# Design review: a minibinder against a Propionibacteriales CoA pyrophosphatase

An arginine stood out at the binding site of this CoA pyrophosphatase from Propionibacteriales, a positive charge on a helix beside a largely hydrophobic surface. The starting design, a 79-residue minibinder, covered that surface mainly with its first two helices. All structures and binding outcomes here were computed, and none was measured.

Target sequence: MPPEGSDPRRGAVLMLFGDGPEGHELLLTERSHTMRSHPGQVSFPGGGIDPGETPHDAALREAWEETGLDPDGVEIFAELPELWLPPSNYAVTPVLGWWAEPSPVTNHSIEEVHAIHRVLISDLVEPTHRISVRHPSGWLGPGFLIGDDRDVILWGFTAGIIARLFDHVGWSSEWDTGVVHDLPTYMLQGEPAQAPPPPNTHFKEGPGR

Starting binder: DDDDDDDFFLALNYFFALLDEIFDGKYKKLLELIKKYLNYPFNIGPSSPRMSPREFLKQFAEENGFDDDDLDEFLAVVR

Co-folded model of the target and the binder:
């Protein structure tokens, strides 16, 4: 919980589970590689909570803005407790949804979104797609290889949320933590952030559309 | 540079400790609901009627002894 008087910026993310043609999927977005911060970061659709919005409202609005999905087809079934990120003083609420009536998704925000990833749950839990990710600071943590060629690294807060949730629900199996991948150069470009990227695609940090 | 690396390291480790606190702590009823719901679609074939989150919450509460205050909290989340 954020300390009293800290007044954190508040955001929400949509953890959207759906049934696709090859099995159950999780919806993720990849930030544009030309963004000033956290280029190429894979995260949940989401962003800041606007005045008057609930976390549900914000998660659904941001998902529509980023992917064009129809929020009316999403049934929210839970929220996780607010996750406070002290270095940025950012508090994010994970909102869990079921894609009861799927709608087309496209890159609805070309300047901010590089790709939309509808990732099979079976691929996320596949042990050979699980890796340890190493940051130049020496930090080592869980990650996932995603994308058609297994060439996109899902890591950081987002991967942590996924890994811990999947452990809890009984979907994880043992994997080789000795398989280490360094983060690719393009994810490390720009000014080093004082904190790792938040688990949402859209930050309210400076100018942008 | 060394201070920036320490701050980054601490932020991620703090976050993972927070995740453990949430999942191993006082949210057991909520987390059991989430676990049960997420595994429900995997146990039902594609032609089976899917239970709405609201209907599932009521059935789960009855089967697991949730009181009315717990159910109201969950239903407030579902809309």
């Amino acid at each position: 919980m954020p300390p009293e008087g800290s007044d954190p910026r508040r955001g929400a993310v949509l953890m959207l589970f759906g049934d696709g043609p090859e099995g159950h999927e999780l919806l993720l977005t990849e930030r544009s590689h030309t963004m000033r911060s956290h280029p190429g970061q894979v995260s949940f659709p989401g962003g800041g909570i606007d005045p008057g919005e609930t976390p549900h409202d914000a998660a659904l609005r941001e998902a529509w803005e980023e992917t064009g999905l129809d929020p009316d087809g999403v049934e929210i079934f839970a929220e996780l407790p607010e996750l406070w990120l002290p270095p940025s003083n950012y508090a994010v609420t994970p909102v869990l949804g079921w894609w009861a009536e799927p709608s087309p998704v496209t890159n609805h925000s070309i300047e901010e979104v590089h790709a939309i990833h509808r990732v099979l749950i079976s691929d996320l839990v596949e042990p050979t797609h699980r890796i340890s990710v190493r940051h130049p600071s020496g930090w080592l943590g869980p990650g996932f290889l995603i994308g058609d060629d297994r060439d996109v690294i899902l890591w950081g807060f987002t991967a942590g949320i996924i890994a811990r949730l999947f452990d809890h629900v009984g979907w994880s199996s043992e994997w080789d933590t000795g398989v280490v991948h360094d983060l690719p150069t393009y994810m490390l470009q720009g000014e080093p952030a004082q904190a790792p990227p938040p688990p949402n695609t859209h930050f309210k940090e400076g100018p942008g559309r | 540079d060394d201070d920036d690396d320490d701050d980054f390291f601490l932020a991620l480790n703090y976050f993972f400790a927070l995740l453990d606190e949430i999942f191993d702590g006082k949210y057991k009823k909520l987390l059991e609901l989430i676990k049960k719901y997420l595994n429900y679609p995997f146990n039902i074939g594609p032609s089976s009627p899917r239970m709405s989150p609201r209907e599932f919450l009521k059935q789960f509460a009855e089967e697991n002894g949730f009181d009315d205050d717990d159910l109201d909290e969950f239903l407030a989340v579902v809309r």

Each variant was made from the baseline, meaning the best design up to that point, and compared with it. Mutations always refer to binder positions.

## 1. F23->Y

Binder F23, in helix 1, sat among target L80, L165, H168 and that arginine, R164. As a result of F23->Y, predicted affinity decreased, and the mutation was dropped. The tyrosine lost L80 while keeping the other neighbors, which suggested that a hydroxyl fitted poorly in this mostly nonpolar pocket.

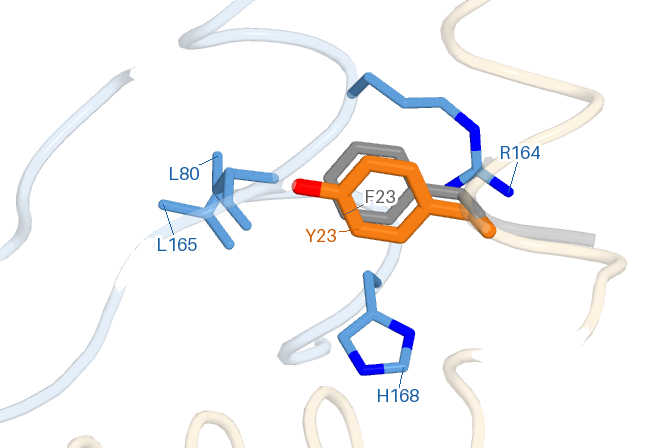
F23->Y, with the old side chain in gray, the new one in orange and target L80, R164, L165 and H168 in blue. Throughout, dashed lines are the polar contacts of just the one model drawn; the text follows the consensus of the predictions, so the two can differ.

## 2. V78->A

Near the binder's C-terminus, V78 rested on target F77. Once V78->A was made, the binder was predicted to grip about as tightly as the baseline, which stayed in place. Alanine gave up F77 and only grazed target E79, so the valine's contact probably contributed little.

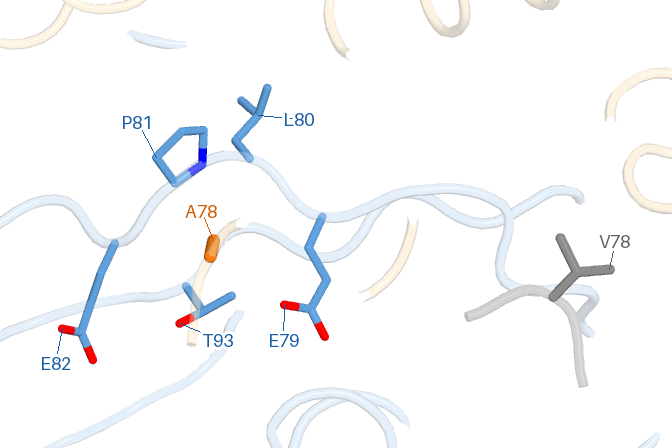
V78->A near target E79, L80 and P81, with the old binder overlaid on the new pose.

## 3. L18->Q

Binder L18, in helix 1, lay against target L83. With L18->Q, binding rose, per the model, and the variant became the baseline. Glutamine kept L83, reached target W84 and hydrogen-bonded to its backbone. Binder Y14 also gained contact with W84 and a hydrogen bond to the backbone of target M1. The amide likely helped by satisfying an exposed strand edge without sacrificing packing.

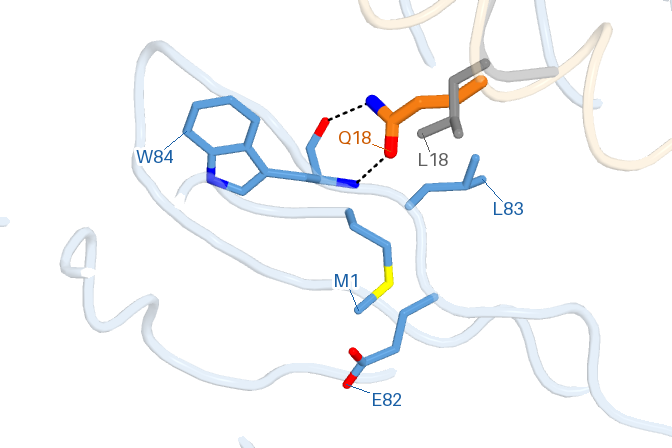
L18->Q beside target M1, E82, L83 and W84.

## 4. F8->I

Early in helix 1, binder F8 touched target H135, S137, W139, W155 and Q194 through P196. Predicted binding after F8->I was on par with the baseline, and F8 stayed. Isoleucine retained only H135, and the contacts did not explain why that loss cost so little.

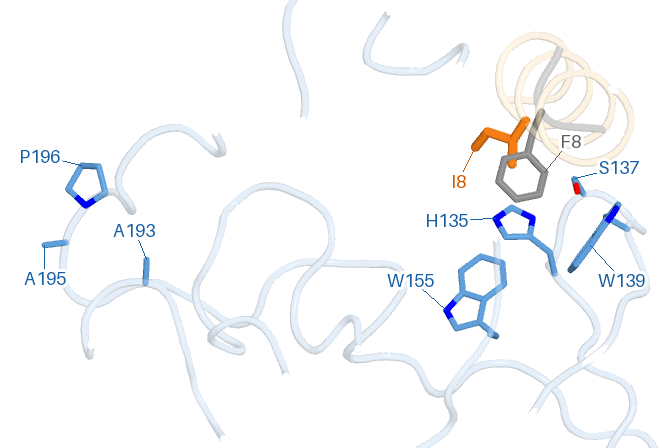
F8->I among target H135, S137, W139, W155 and P196.

## 5. D4->G + F15->L

In helix 1, binder D4 hydrogen-bonded to target Q194, while F15 nestled among target L83, L85, F157 and I161. The D4->G + F15->L variant seemed, in the model, to bind less strongly than the baseline and was set aside. Glycine lost the hydrogen bond, and leucine lost L83 and I161. An underfilled pocket was a plausible cause, but neither mutation was tested alone.

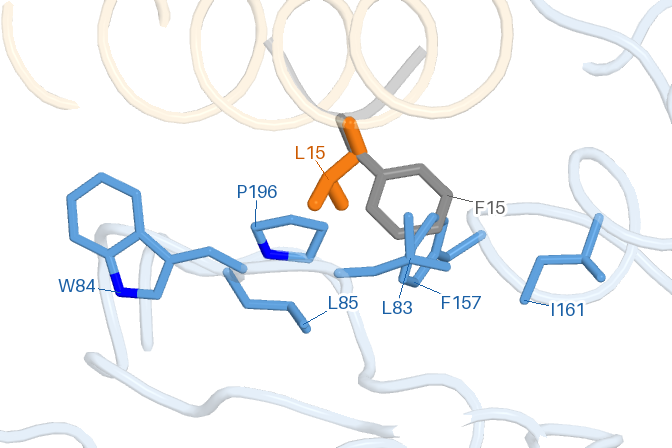
F15->L with target L83, L85, F157 and I161.

## 6. P41->R

Binder P41, in helix 2, leaned on target W98. As a result of P41->R, computed affinity increased, and the mutation joined L18->Q in the baseline. Arginine kept W98 and formed a salt bridge with target E75. Binder F42 gained target F17, W98 and a backbone hydrogen bond to target H24, while binder R50 left W98. A long, positively charged side chain probably suited this pairing of an aromatic ring and an acid.

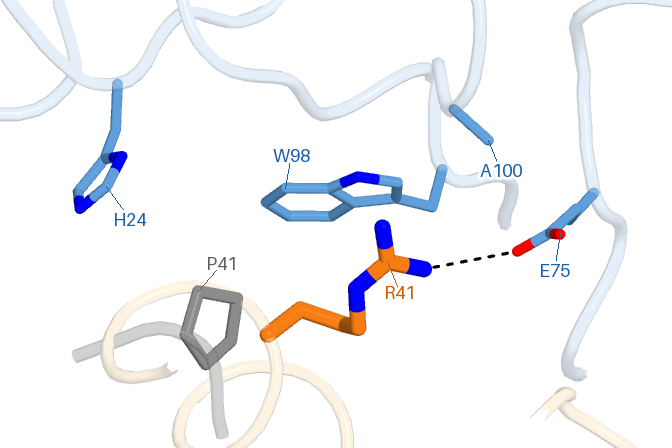
P41->R near target H24, E75, W98 and A100.

## 7. F8->I

In the updated baseline, binder F8 contacted target H135, Q194, A195 and P196. Once F8->I was made here, the expected grip was about as tight as the baseline's, and the mutation was not kept. Isoleucine again touched only H135, suggesting that the ring's contacts with the target's C-terminal region were dispensable.

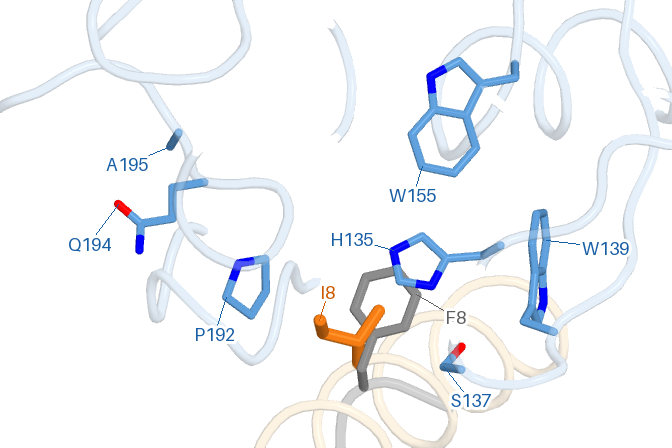
F8->I with target H135, W139, W155, Q194 and A195.

## 8. F15->M + L31->F

Binder F15 occupied the pocket of target L83, L85, F157 and I161, and binder L31, in helix 2, met target H168 through packing and a backbone hydrogen bond. With F15->M + L31->F, modelled binding dropped, and both were discarded. Methionine lost I161, whereas F31 kept H168 and added target L80. Both variants that replaced F15 lost I161 and fared worse, hinting that the ring mattered, though each carried a second mutation.

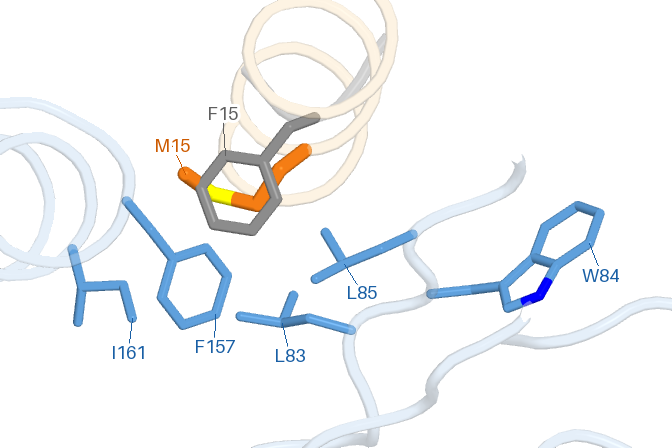
F15->M among target L83, L85, F157 and I161.

## 9. Y14->F

Binder Y14, in helix 1, lay on target W84 and P86 and hydrogen-bonded to the backbone of target M1. Computed binding after Y14->F matched the baseline, so tyrosine remained. Phenylalanine preserved the packing without the hydrogen bond, which may have been worth little because chain ends tend to be mobile.

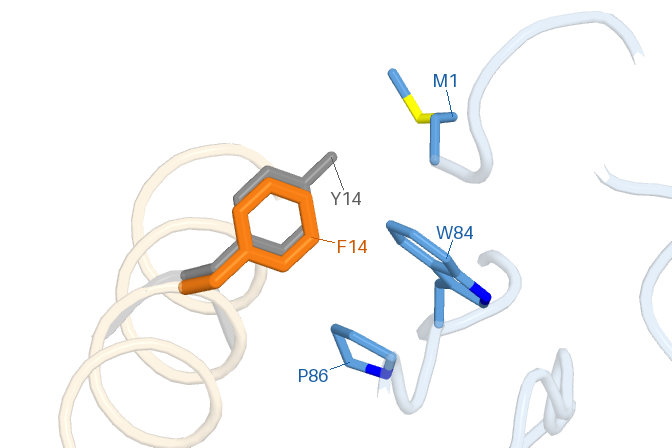
Y14->F beside target M1, W84 and P86.

## 10. D5->E

Near the start of helix 1, binder D5 touched target S137. The D5->E variant appeared in the prediction to bind about as strongly as the baseline and was not adopted. Glutamate still met S137, presumably offering this target loop much the same chemistry on a longer arm.

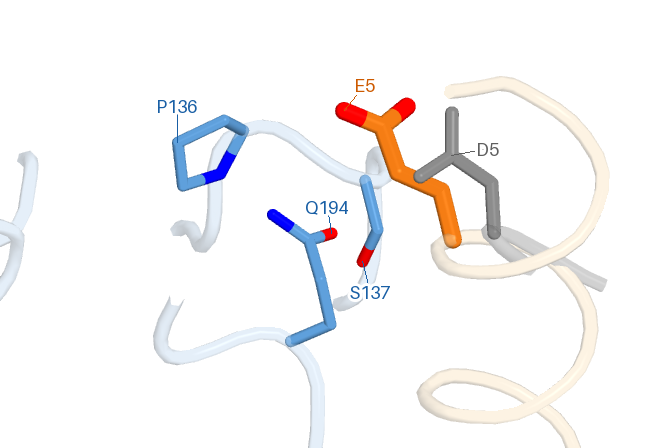
D5->E near target P136, S137 and Q194.

## 11. E32->K

Binder E32, in helix 2, only brushed target H168. After E32->K, predicted affinity held, leaving the baseline unchanged. Lysine made equally slight contact with H168, so the position was probably too peripheral for a charge reversal to matter.

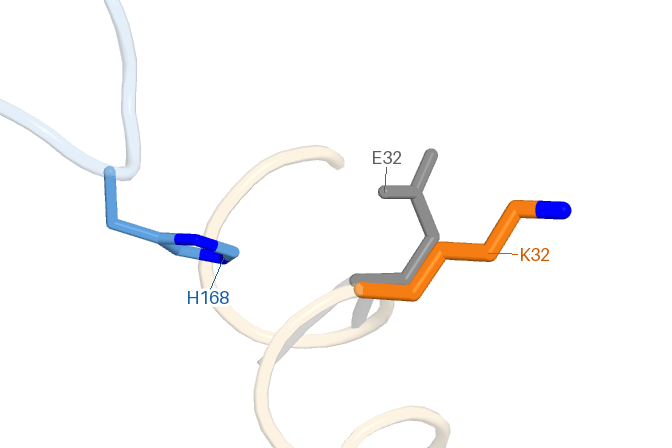
E32->K alongside target H168.

## 12. D24->E

Late in helix 1, binder D24 formed a salt bridge with target R164. Once D24->E was made, the modelled binder held on about as tightly as the baseline, and D24 was retained. Glutamate formed the same bridge, likely because the flexible arginine could accommodate either acid.

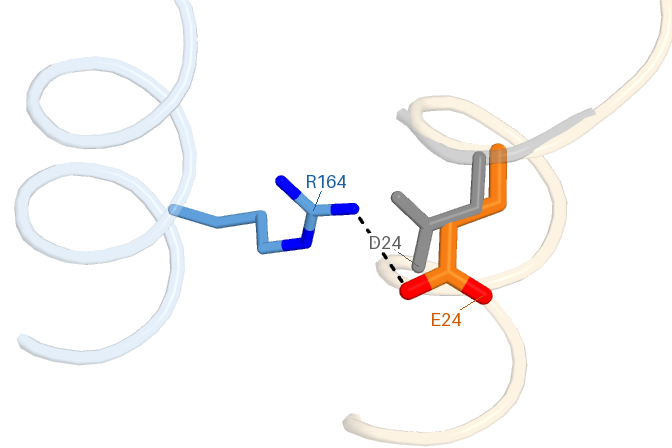
D24->E with target R164.

## 13. I22->V

Binder I22, in helix 1, sat against target P81 and L83. When I22->V was tried, binding held steady, per the model, and isoleucine stayed. The shorter valine kept P81 but lost L83, a loss perhaps cushioned by the other helix 1 side chains covering that leucine.

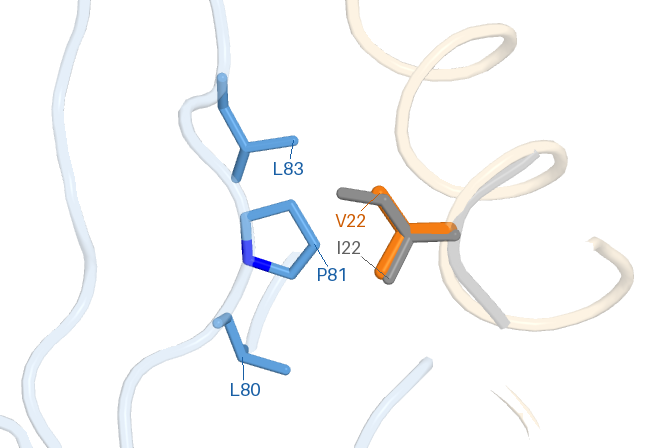
I22->V beside target L80, P81 and L83.

## 14. L12->M + F42->M

Binder L12, in helix 1, touched target W139, F157 and P196. Binder F42, in helix 2, contacted target F17, H24, W98, I121 and W171, with a backbone hydrogen bond to H24. Predicted binding after L12->M + F42->M was better than the baseline's, and both mutations were carried forward.

M12 exchanged P196 for target G156, while M42 kept only its packing against H24, W98 and W171. Elsewhere, binder F8 gained target W139 and binder P46 reached target D19. Flexible methionines may have let the helices settle better, but the contacts gave no clear explanation, and neither mutation could be credited alone.

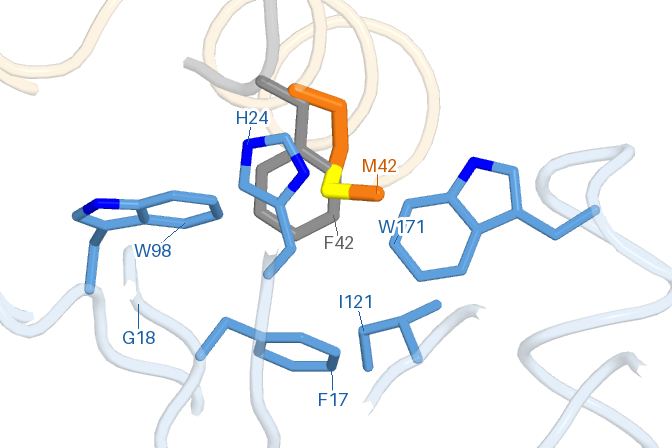
F42->M among target F17, H24, W98, I121 and W171.

## 15. D1->N + F16->Y

Binder D1 had no stable contact with the target, while F16, in helix 1, rested on target W139, P142 and G160. The D1->N + F16->Y variant seemed, as modelled, to bind about as strongly as the baseline, and neither mutation was kept. N1 remained unengaged. Y16 preserved the packing and added hydrogen bonds to the backbones of target G156 and G160, which perhaps only repaid the cost of removing water from its hydroxyl.

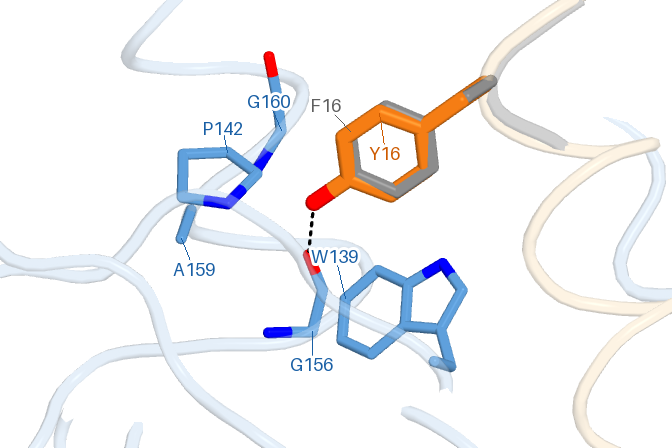
F16->Y near target W139, P142, G156 and G160.

## The resulting design and what the predictions favored

The best design was variant 14, which carried L12->M + L18->Q + P41->R + F42->M. It was predicted to bind far better than the starting design, and its interface was modelled with confidence.

Final binder: DDDDDDDFFLAMNYFFAQLDEIFDGKYKKLLELIKKYLNYRMNIGPSSPRMSPREFLKQFAEENGFDDDDLDEFLAVVR

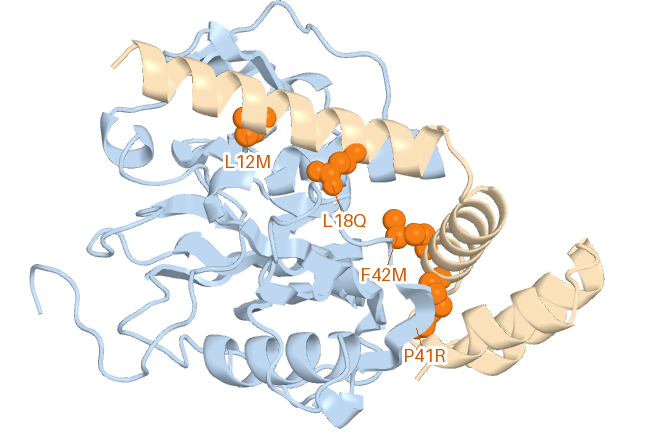
The whole final complex, with the target in pale blue, the binder in pale orange and side chains that differ from the start as orange spheres.

The predictions favored a hydrophobic face on binder helix 1, with M12, F15, F16, L19 and F23 covering the target from W139 and F157 across to L83 and L165. Polar groups bordered it: binder Q18 bonded to the backbone of target W84, and acids at binder positions 20 and 24 paired with target R164. On helix 2, nonpolar I34, L38 and M42 covered target L96, F77, W98 and W171, while binder R41 paired with target E75. The roles of binder L19, D20, I34 and L38 rested on modelled contacts alone, since they were never mutated.

The predictions argued against tyrosine at binder position 23 and, less certainly, against replacing the ring at 15. The substitutions tried at 5, 8, 14, 22, 24, 32 and 78, and jointly at 1 and 16, made little difference. Extra hydrogen bonds did not always help, and the clearest individual gains in predicted binding came from side chains that kept their packing while reaching a nearby polar partner.